User: This nanobody is a starting design against a bacterial general stress protein. How does it sit?

Target: MNHLLELITDVKVSMLTTQDADGNLRSRPMQTTEAEASGVLWFFTSDHHGKAEEIEKDPRVNLSYAMPEKNRYISVSGLGEIVHDLDKKKELWKPVYKAWFADGPEDSHCALLKVYIEKAEYWDATSSTIVQIVGFTKALLTGKPYRGEANGPDSHKKIEFGKDANAPTA

Starting design: EVQLVESGGGLVQPGGSLRLSCVGSGRIFRNSVMGWYRQAPGQEPEFLARIYRDGNTRYADSVKGRFTISRDLAKSTVYLQMDYLKPEDTAVYYCNAISASYSYDAWGQGTQVTVSS

Predicted complex (target, then binder):
């Protein structure tokens, strides 16, 4: 848990992928504002773009983080919620966000994206080791067994990066 | 593996109330986002309400203040309490279960709600 959250915080920016009404996948950059130990990620976002409507219709999202210079990559599968809670916006607010929301946390276009992590995988080659974490939020999902494939308990494989060019991910 | 069965629909007068139930099976029910949608003839499905694993809820603006989603994890049941019903609420109501990690989207068979005088 803590290592995944440290990697997310270090990389900060991800490509958020959502599903539109026609089932097409769309992605855009998002800066991670907060990563909670409970398995929740927070992002400031405008609620006037199509992603809010897309998430309301289908909450499934992916967040892809990449820092090629450190050979770090993270994939998060989760469920999204658009949140307008002013107290939460004020809690997470930093002055730098005024560049996008001129009226501050009370700006009518200012919303939060809350992502409930269900599964995360990460590759951190500082040790030349790729570690796949399935069911990372399992303890938060009360009684749910660990899963990384369809139909039954996952077989988690440690895939060492750098032995084969473009080593496959399992 | 995941089975969802809705009940509680029927005919009601404007201003009346109904409580829909959706019974699920399997452990995935506890880890899925549970929600309610409706579809009137010739219309696109409309999102109504959703409950997340932490109990947080989300409502469409069209039903906020009138509809309430809740659940009983021990009974694997999610509810939609519908108050102050209007003729415009006439539709087939569906519950669903969505999980990103299991890559599925499960739906019930639907229950008809008709609001007319």
């Amino acid at each position: 848990m803590n290592h995944l959250l440290e990697l997310i915080t270090d990389v900060k920016v991800s490509m958020l992928t959502t599903q539109d009404a026609d089932g097409n996948l769309r992605s855009r950059p998002m800066q991670t504002t907060e990563a909670e130990a409970s398995g929740v990620l927070w992002f400031f976002t405008s609620d006037h773009h199509g992603k809010a409507e897309e998430i309301e219709k289908d909450p499934r999202v992916n967040l892809s983080y990449a820092m090629p210079e450190k050979n770090r990559y993270i994939s998060v599968s989760g469920l999204g919620e658009i949140v307008h809670d002013l107290d939460k916006k004020k809690e997470l607010w930093k002055p730098v966000y005024k560049a996008w929301f001129a009226d501050g946390p009370e700006d009518s276009h200012c919303a939060l994206l809350k992502v409930y992590i269900e599964k995360a995988e990460y590759w951190d080659a500082t040790s030349s080791t790729i570690v796949q974490i399935v069911g990372f939020t399992k303890a938060l999902l009360t009684g749910k067994p660990y899963r990384g494939e369809a139909n039954g308990p996952d077989s988690h494989k440690k895939i060492e990066f750098g032995k084969d060019a473009n080593a496959p991910t399992a | 593996e995941v089975q969802l069965v809705e009940s509680g629909g029927g005919l009601v007068q404007p201003g009346g109330s109904l409580r829909l139930s959706c019974v699920g099976s399997g452990r995935i029910f506890r880890n899925s986002v549970m929600g309610w949608y409706r579809q009137a003839p010739g219309q696109e499905p409309e999102f109504l309400a959703r409950i997340y694993r932490d109990g947080n809820t989300r409502y469409a603006d069209s039903v906020k203040g009138r509809f309430t989603i809740s659940r009983d994890l021990a009974k694997s049941t999610v509810y939609l309490q519908m108050d102050y019903l209007k003729p415009e609420d006439t539709a087939v109501y569906y519950c669903n279960a969505i999980s990103a990690s299991y890559s599925y989207d499960a739906w019930g068979q639907g229950t008809q709600v008709t609001v007319s005088s």

Model: With each chain numbered sequentially, not by an antibody scheme, CDR2 rests Tyr52, Arg53 and Asp54 against target Tyr116, and Asp54 forms a salt bridge with target Lys114. Binder Tyr37, Phe47, Arg50 and Arg58 gather around target Glu56 and Lys57, in a helix. CDR3 reaches from target Pro59 and Arg60 to the strand carrying Glu118. All structures and outcomes here are computed, not measured experimentally.

User: What happens with V33M, R53H and D105S?

Model: The modelled interface deteriorates sharply. Binder Val33 lay against target Leu79, Arg53 hydrogen-bonded to the target backbone at Gly39 and Ile117, and Asp105 paired with target Arg60. Histidine may lack the reach for those backbone bonds, but the design has no reliable placement and the mutations cannot be separated.

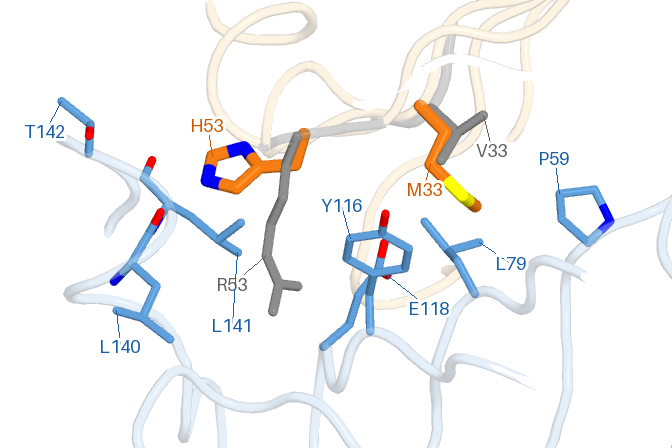
R53H and V33M overlaid on the earlier pose near target Leu79 and Tyr116, with old side chains gray, new ones orange and target residues blue. Only one of the repeated predictions is pictured each time, with dashes for its possible hydrogen bonds; some don't hold up in repeat predictions, and the text doesn't count them.

User: And Y52V with D105T?

Model: That is a large predicted loss, with no dependable pose. Binder Tyr52 covered target Gly80, Glu81 and Tyr116, a surface valine is probably too small to span. Threonine also cannot keep the salt bridge to target Arg60.

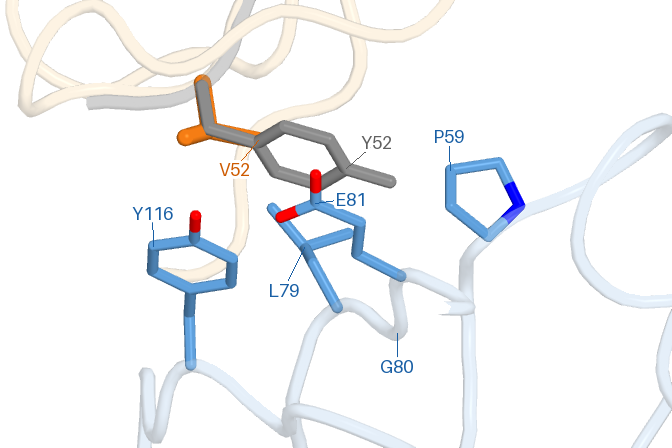
Y52V overlaid on the earlier pose near target Gly80, Glu81 and Tyr116.

User: How about Y102D and D105Y?

Model: The pair is predicted to be tolerated, without gain, so the starting design stays. Binder position 102 has no stable contact before or after. Tyr105 only grazes target Arg60, and the pose shifts, losing binder Arg58's salt bridge. Removing the negative charge beside target Asp58 may offset these losses.

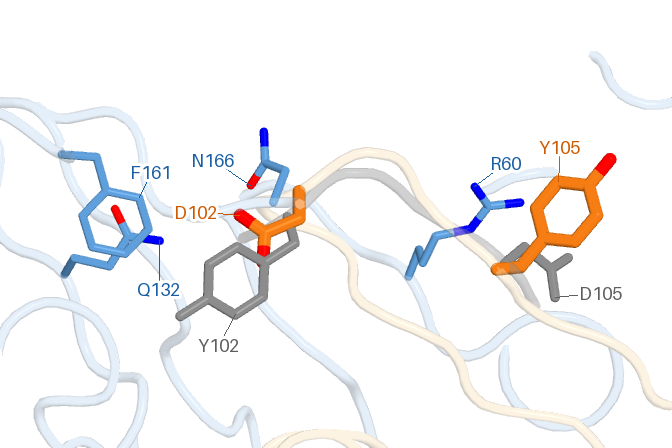
Y102D and D105Y near target Arg60 and Gln132, with the old binder overlaid on the new pose.

User: What do G26I and R58H do?

Model: The modelled interface improves, making this the best design so far. Binder His58 replaces the salt bridge to target Glu56 with a hydrogen bond and packing, and the pose shifts. A compact polar ring may fit there better than a long arginine. Binder position 26 makes no lasting contact either way, though an indirect contribution is possible. Both mutations carry forward.

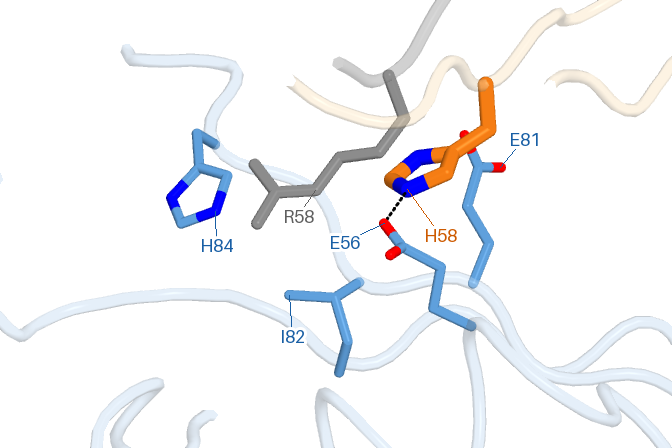
R58H beside target Glu56 and Glu81.

User: What about R53N and D54R on that design?

Model: They are expected to reduce affinity greatly, and no credible pose emerges. Asparagine is shorter than binder Arg53, which reached the target backbone and lay against target Tyr116 and Phe136. D54R reverses the charge facing target Lys114, probably turning attraction into repulsion.

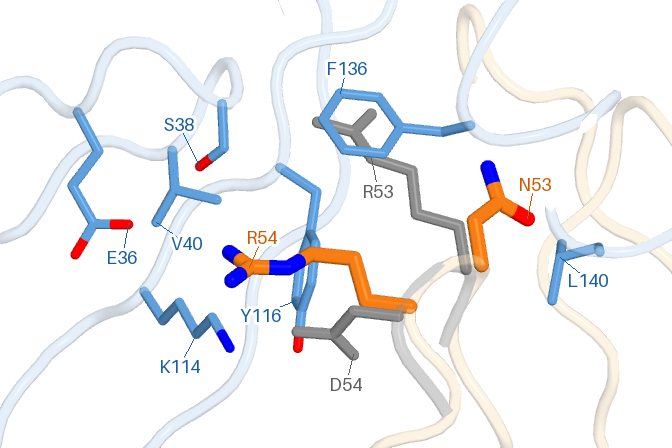
R53N and D54R overlaid on the earlier pose near target Lys114, Tyr116 and Phe136.

User: How do Y52G, D54P and I98V fare?

Model: They are predicted to be severely damaging, leaving the placement uncertain. Glycine removes the ring against target Tyr116, proline removes the partner of target Lys114, and valine shortens the side chain over target Pro59 and Arg60. Glycine's flexibility and proline's rigidity might also reshape CDR2.

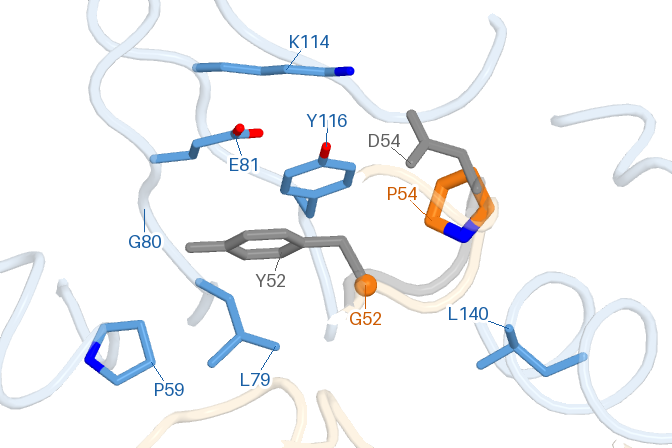
Y52G and D54P overlaid on the earlier pose near target Glu81, Lys114 and Tyr116.

User: And Y59S with S99D?

Model: The modelled interface deteriorates. Binder Ser99 hydrogen-bonded to target Glu118, whereas Asp99 puts a like charge beside it, and the pose shifts. Repulsion is a plausible cause, although Y59S is not excluded: binder position 59 merely brushes target Glu56 in both designs, but could support the loop.

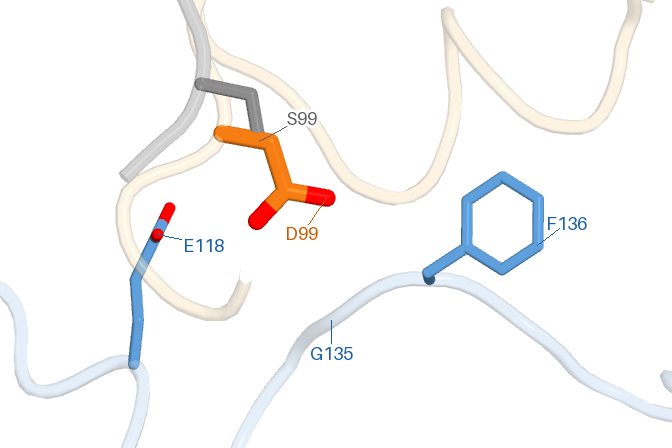
S99D beside target Glu118.

User: What comes of Y52F, T57A and S101A?

Model: Together they give a predicted gain and become part of the best design so far. Binder Phe52 loses the hydrogen bond to the backbone of target Gly80 but still lies against Glu81 and Tyr116. Binder Ala101 keeps its backbone bond to target Glu118 and now meets Gln132, suggesting that neither hydroxyl is essential. Binder position 57 still only skims target Glu81, while neighbouring His58 gains a hydrogen bond to that glutamate. No single mutation can take the credit.

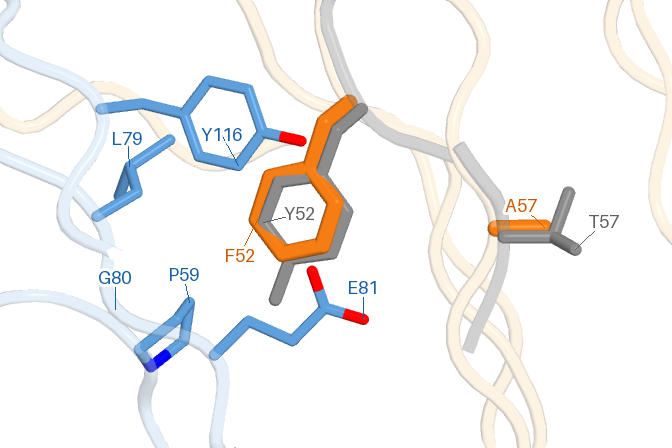
Y52F and T57A near target Gly80, Glu81 and Tyr116.

User: What about I26G, H58N and D105N?

Model: The predicted loss is large, and the binder cannot be placed reliably. Its His58 bonded to and packed against target Glu56 and Glu81, which the smaller asparagine may fail to bridge. The design also gives up binder Ile26 and the salt bridge to target Arg60, so the cause is unresolved.

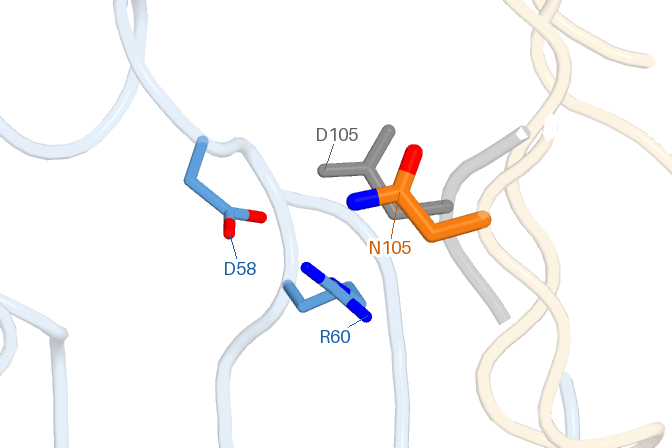
D105N overlaid on the earlier pose near target Asp58 and Arg60.

User: And I26G paired with S99T?

Model: The modelled interface deteriorates markedly, which the contacts do not explain. Binder position 26 still has no stable contact, and Thr99, like Ser99 in the best design so far, only grazes target Arg60 and Glu118. Either mutation might alter loop shape.

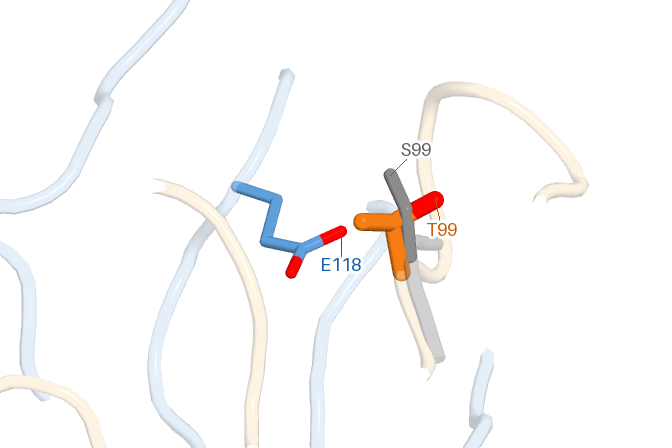
S99T beside target Glu118.

User: How does the design with F29I, F52K and R53W do?

Model: Affinity is expected to fall steeply, and there is no trustworthy pose. The binder loses the Phe29 ring against target Phe136 and the Phe52 ring against target Tyr116. Bulky tryptophan is also unlikely to reproduce arginine's hydrogen bonds to the target backbone at Ser38, Gly39 and Ile117.

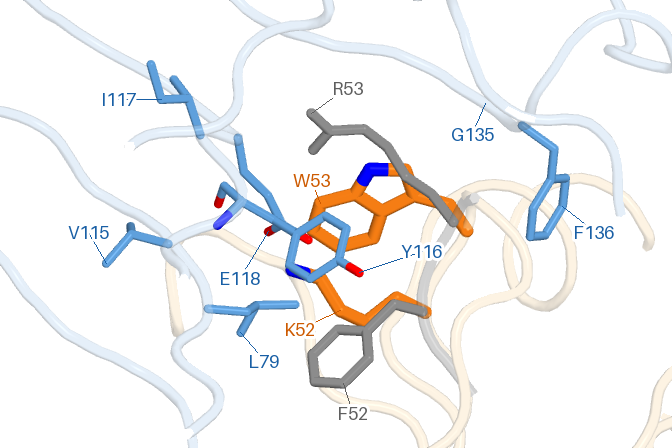
R53W and F52K overlaid on the earlier pose near target Tyr116, Ile117 and Phe136.

User: What of F29Y, S99E and Y102T?

Model: This set is predicted to be very damaging. Binder Tyr29 does not keep phenylalanine's contact with target Phe136, and Thr102 loses the hydrogen bond that Tyr102 makes to target Gln132 in the best design so far. Binder Glu99 hardly contacts target Glu118, so repulsion is only a possibility.

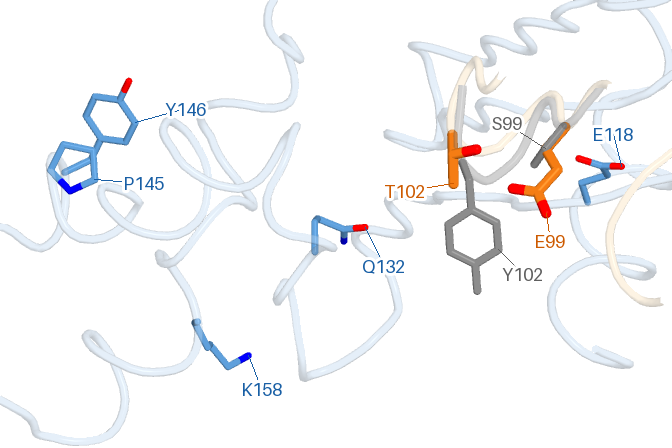
Y102T and S99E near target Glu118 and Gln132.

User: What do N56H and D105N do?

Model: They are expected to enhance affinity, and both join the best design so far. Binder His56 keeps a hydrogen bond to target Glu81 but drops the one to Tyr116. Binder Asn105 gives up the salt bridge to target Arg60 and hydrogen-bonds to target Asp58, formerly a like-charged neighbour. A neutral amide may suit this patch of mixed charge. It also suggests that D105N alone does not explain the earlier loss alongside I26G and H58N.

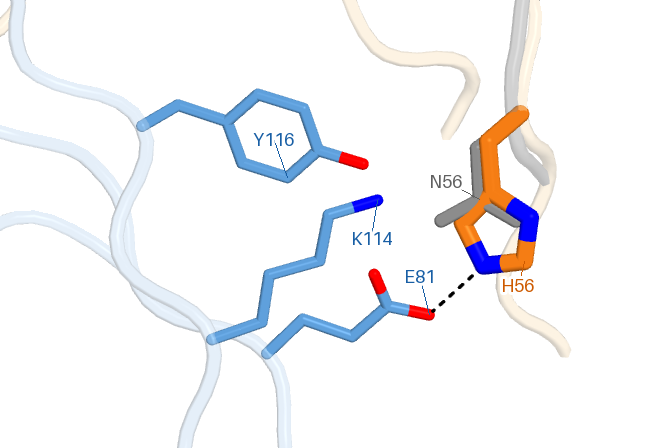
N56H near target Glu81, Lys114 and Tyr116.

User: And F29I with H58N?

Model: A heavy predicted loss follows, without a reliable pose. Binder Phe29 only brushed target Phe136 here, whereas His58 engaged target Glu56 and Glu81. That points toward the histidine, though both mutations have appeared in earlier losses and neither is isolated.

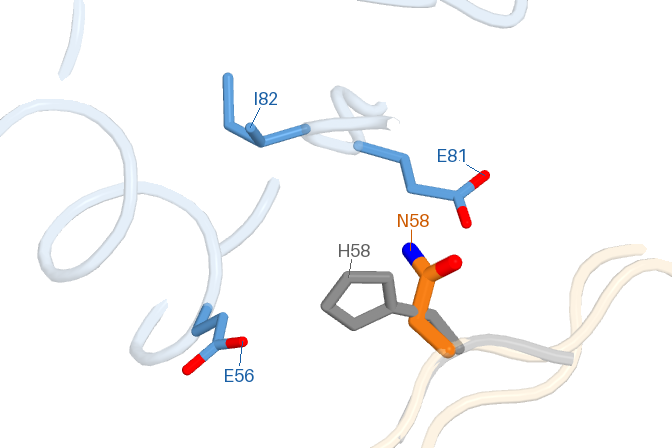
H58N overlaid on the earlier pose near target Glu56 and Glu81.

User: How about R50Y and Y102A?

Model: The modelled interface deteriorates badly, and the placement becomes uncertain. Binder Arg50 bonded to the backbone of target Glu56 and rested on Pro59, a geometry a stiff ring may not match. Alanine cannot replace binder Tyr102's hydrogen bond to target Gln132 and probably falls short of Val134.

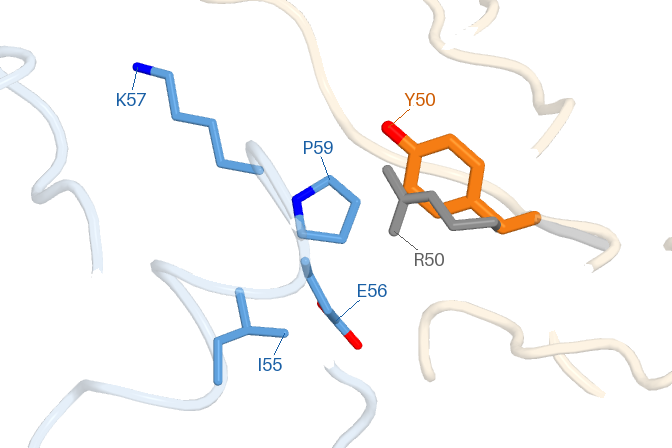
R50Y overlaid on the earlier pose near target Glu56 and Pro59.

User: What happens with F52Y, Y102R and Y104Q?

Model: The modelled interface is about as good as before, so they are not kept. Binder Tyr52 regains the backbone bond to target Gly80, but Arg102 only skims target Gln132 and Val134, and binder Asn105 loses its bond to target Asp58. Binder position 104 scarcely meets target Arg60 either way. Gains and losses may cancel.

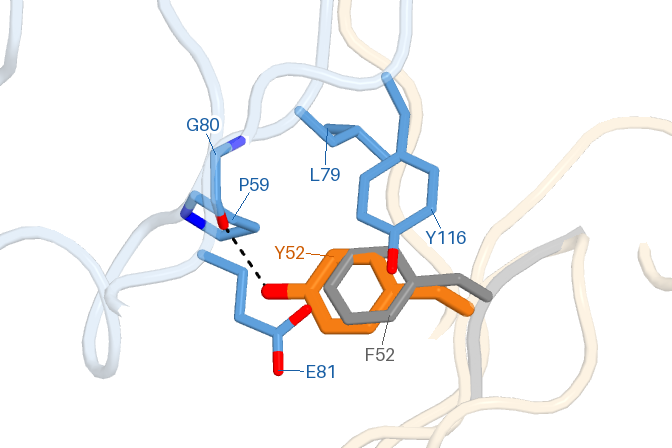
F52Y near target Leu79, Gly80, Glu81 and Tyr116.

User: Which design is best overall?

Model: The one carrying G26I, Y52F, N56H, T57A, R58H, S101A and D105N, a large predicted gain over the start, with a confidently modelled interface.

Final design: EVQLVESGGGLVQPGGSLRLSCVGSIRIFRNSVMGWYRQAPGQEPEFLARIFRDGHAHYADSVKGRFTISRDLAKSTVYLQMDYLKPEDTAVYYCNAISAAYSYNAWGQGTQVTVSS

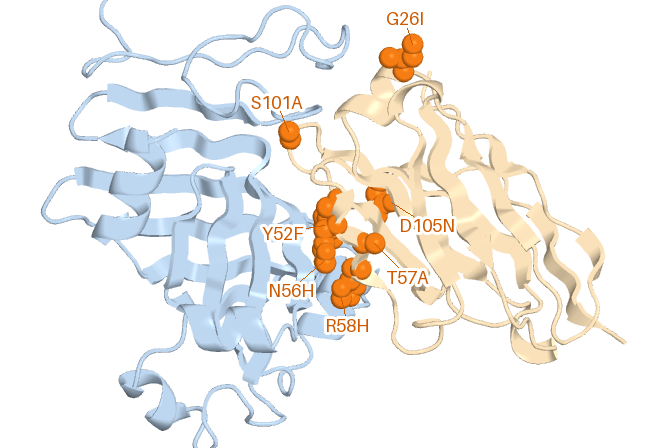
The final complex, with the target pale blue, the binder pale orange and side chains that differ from the start as orange spheres.

User: What does this target want from a binder?

Model: The predictions favor a CDR2 built around target Tyr116: phenylalanine or tyrosine at binder position 52, Arg53 donating hydrogen bonds to the target backbone, and Asp54 pairing with target Lys114. Histidines at binder positions 56 and 58 suit target Glu81, with His58 also reaching target Glu56, where binder Tyr37, Phe47 and Arg50 converge.

In CDR3, they favor Ile98 over target Pro59 and Arg60, small residues at 100 and 101 whose backbones bond to target Glu118, and neutral Asn105 beside target Asp58. Binder Tyr102 adds contact with target Gln132 and Val134, though it is replaceable in some combinations.

They disfavor designs that lose the ring at binder position 52, replace Arg50, Arg53 or Asp54, put asparagine at 58 or place an acid at 99. Binder Ile26 and Phe29 also seem worth keeping despite little direct contact. Because the mutations come in groups, each of these preferences remains an inference.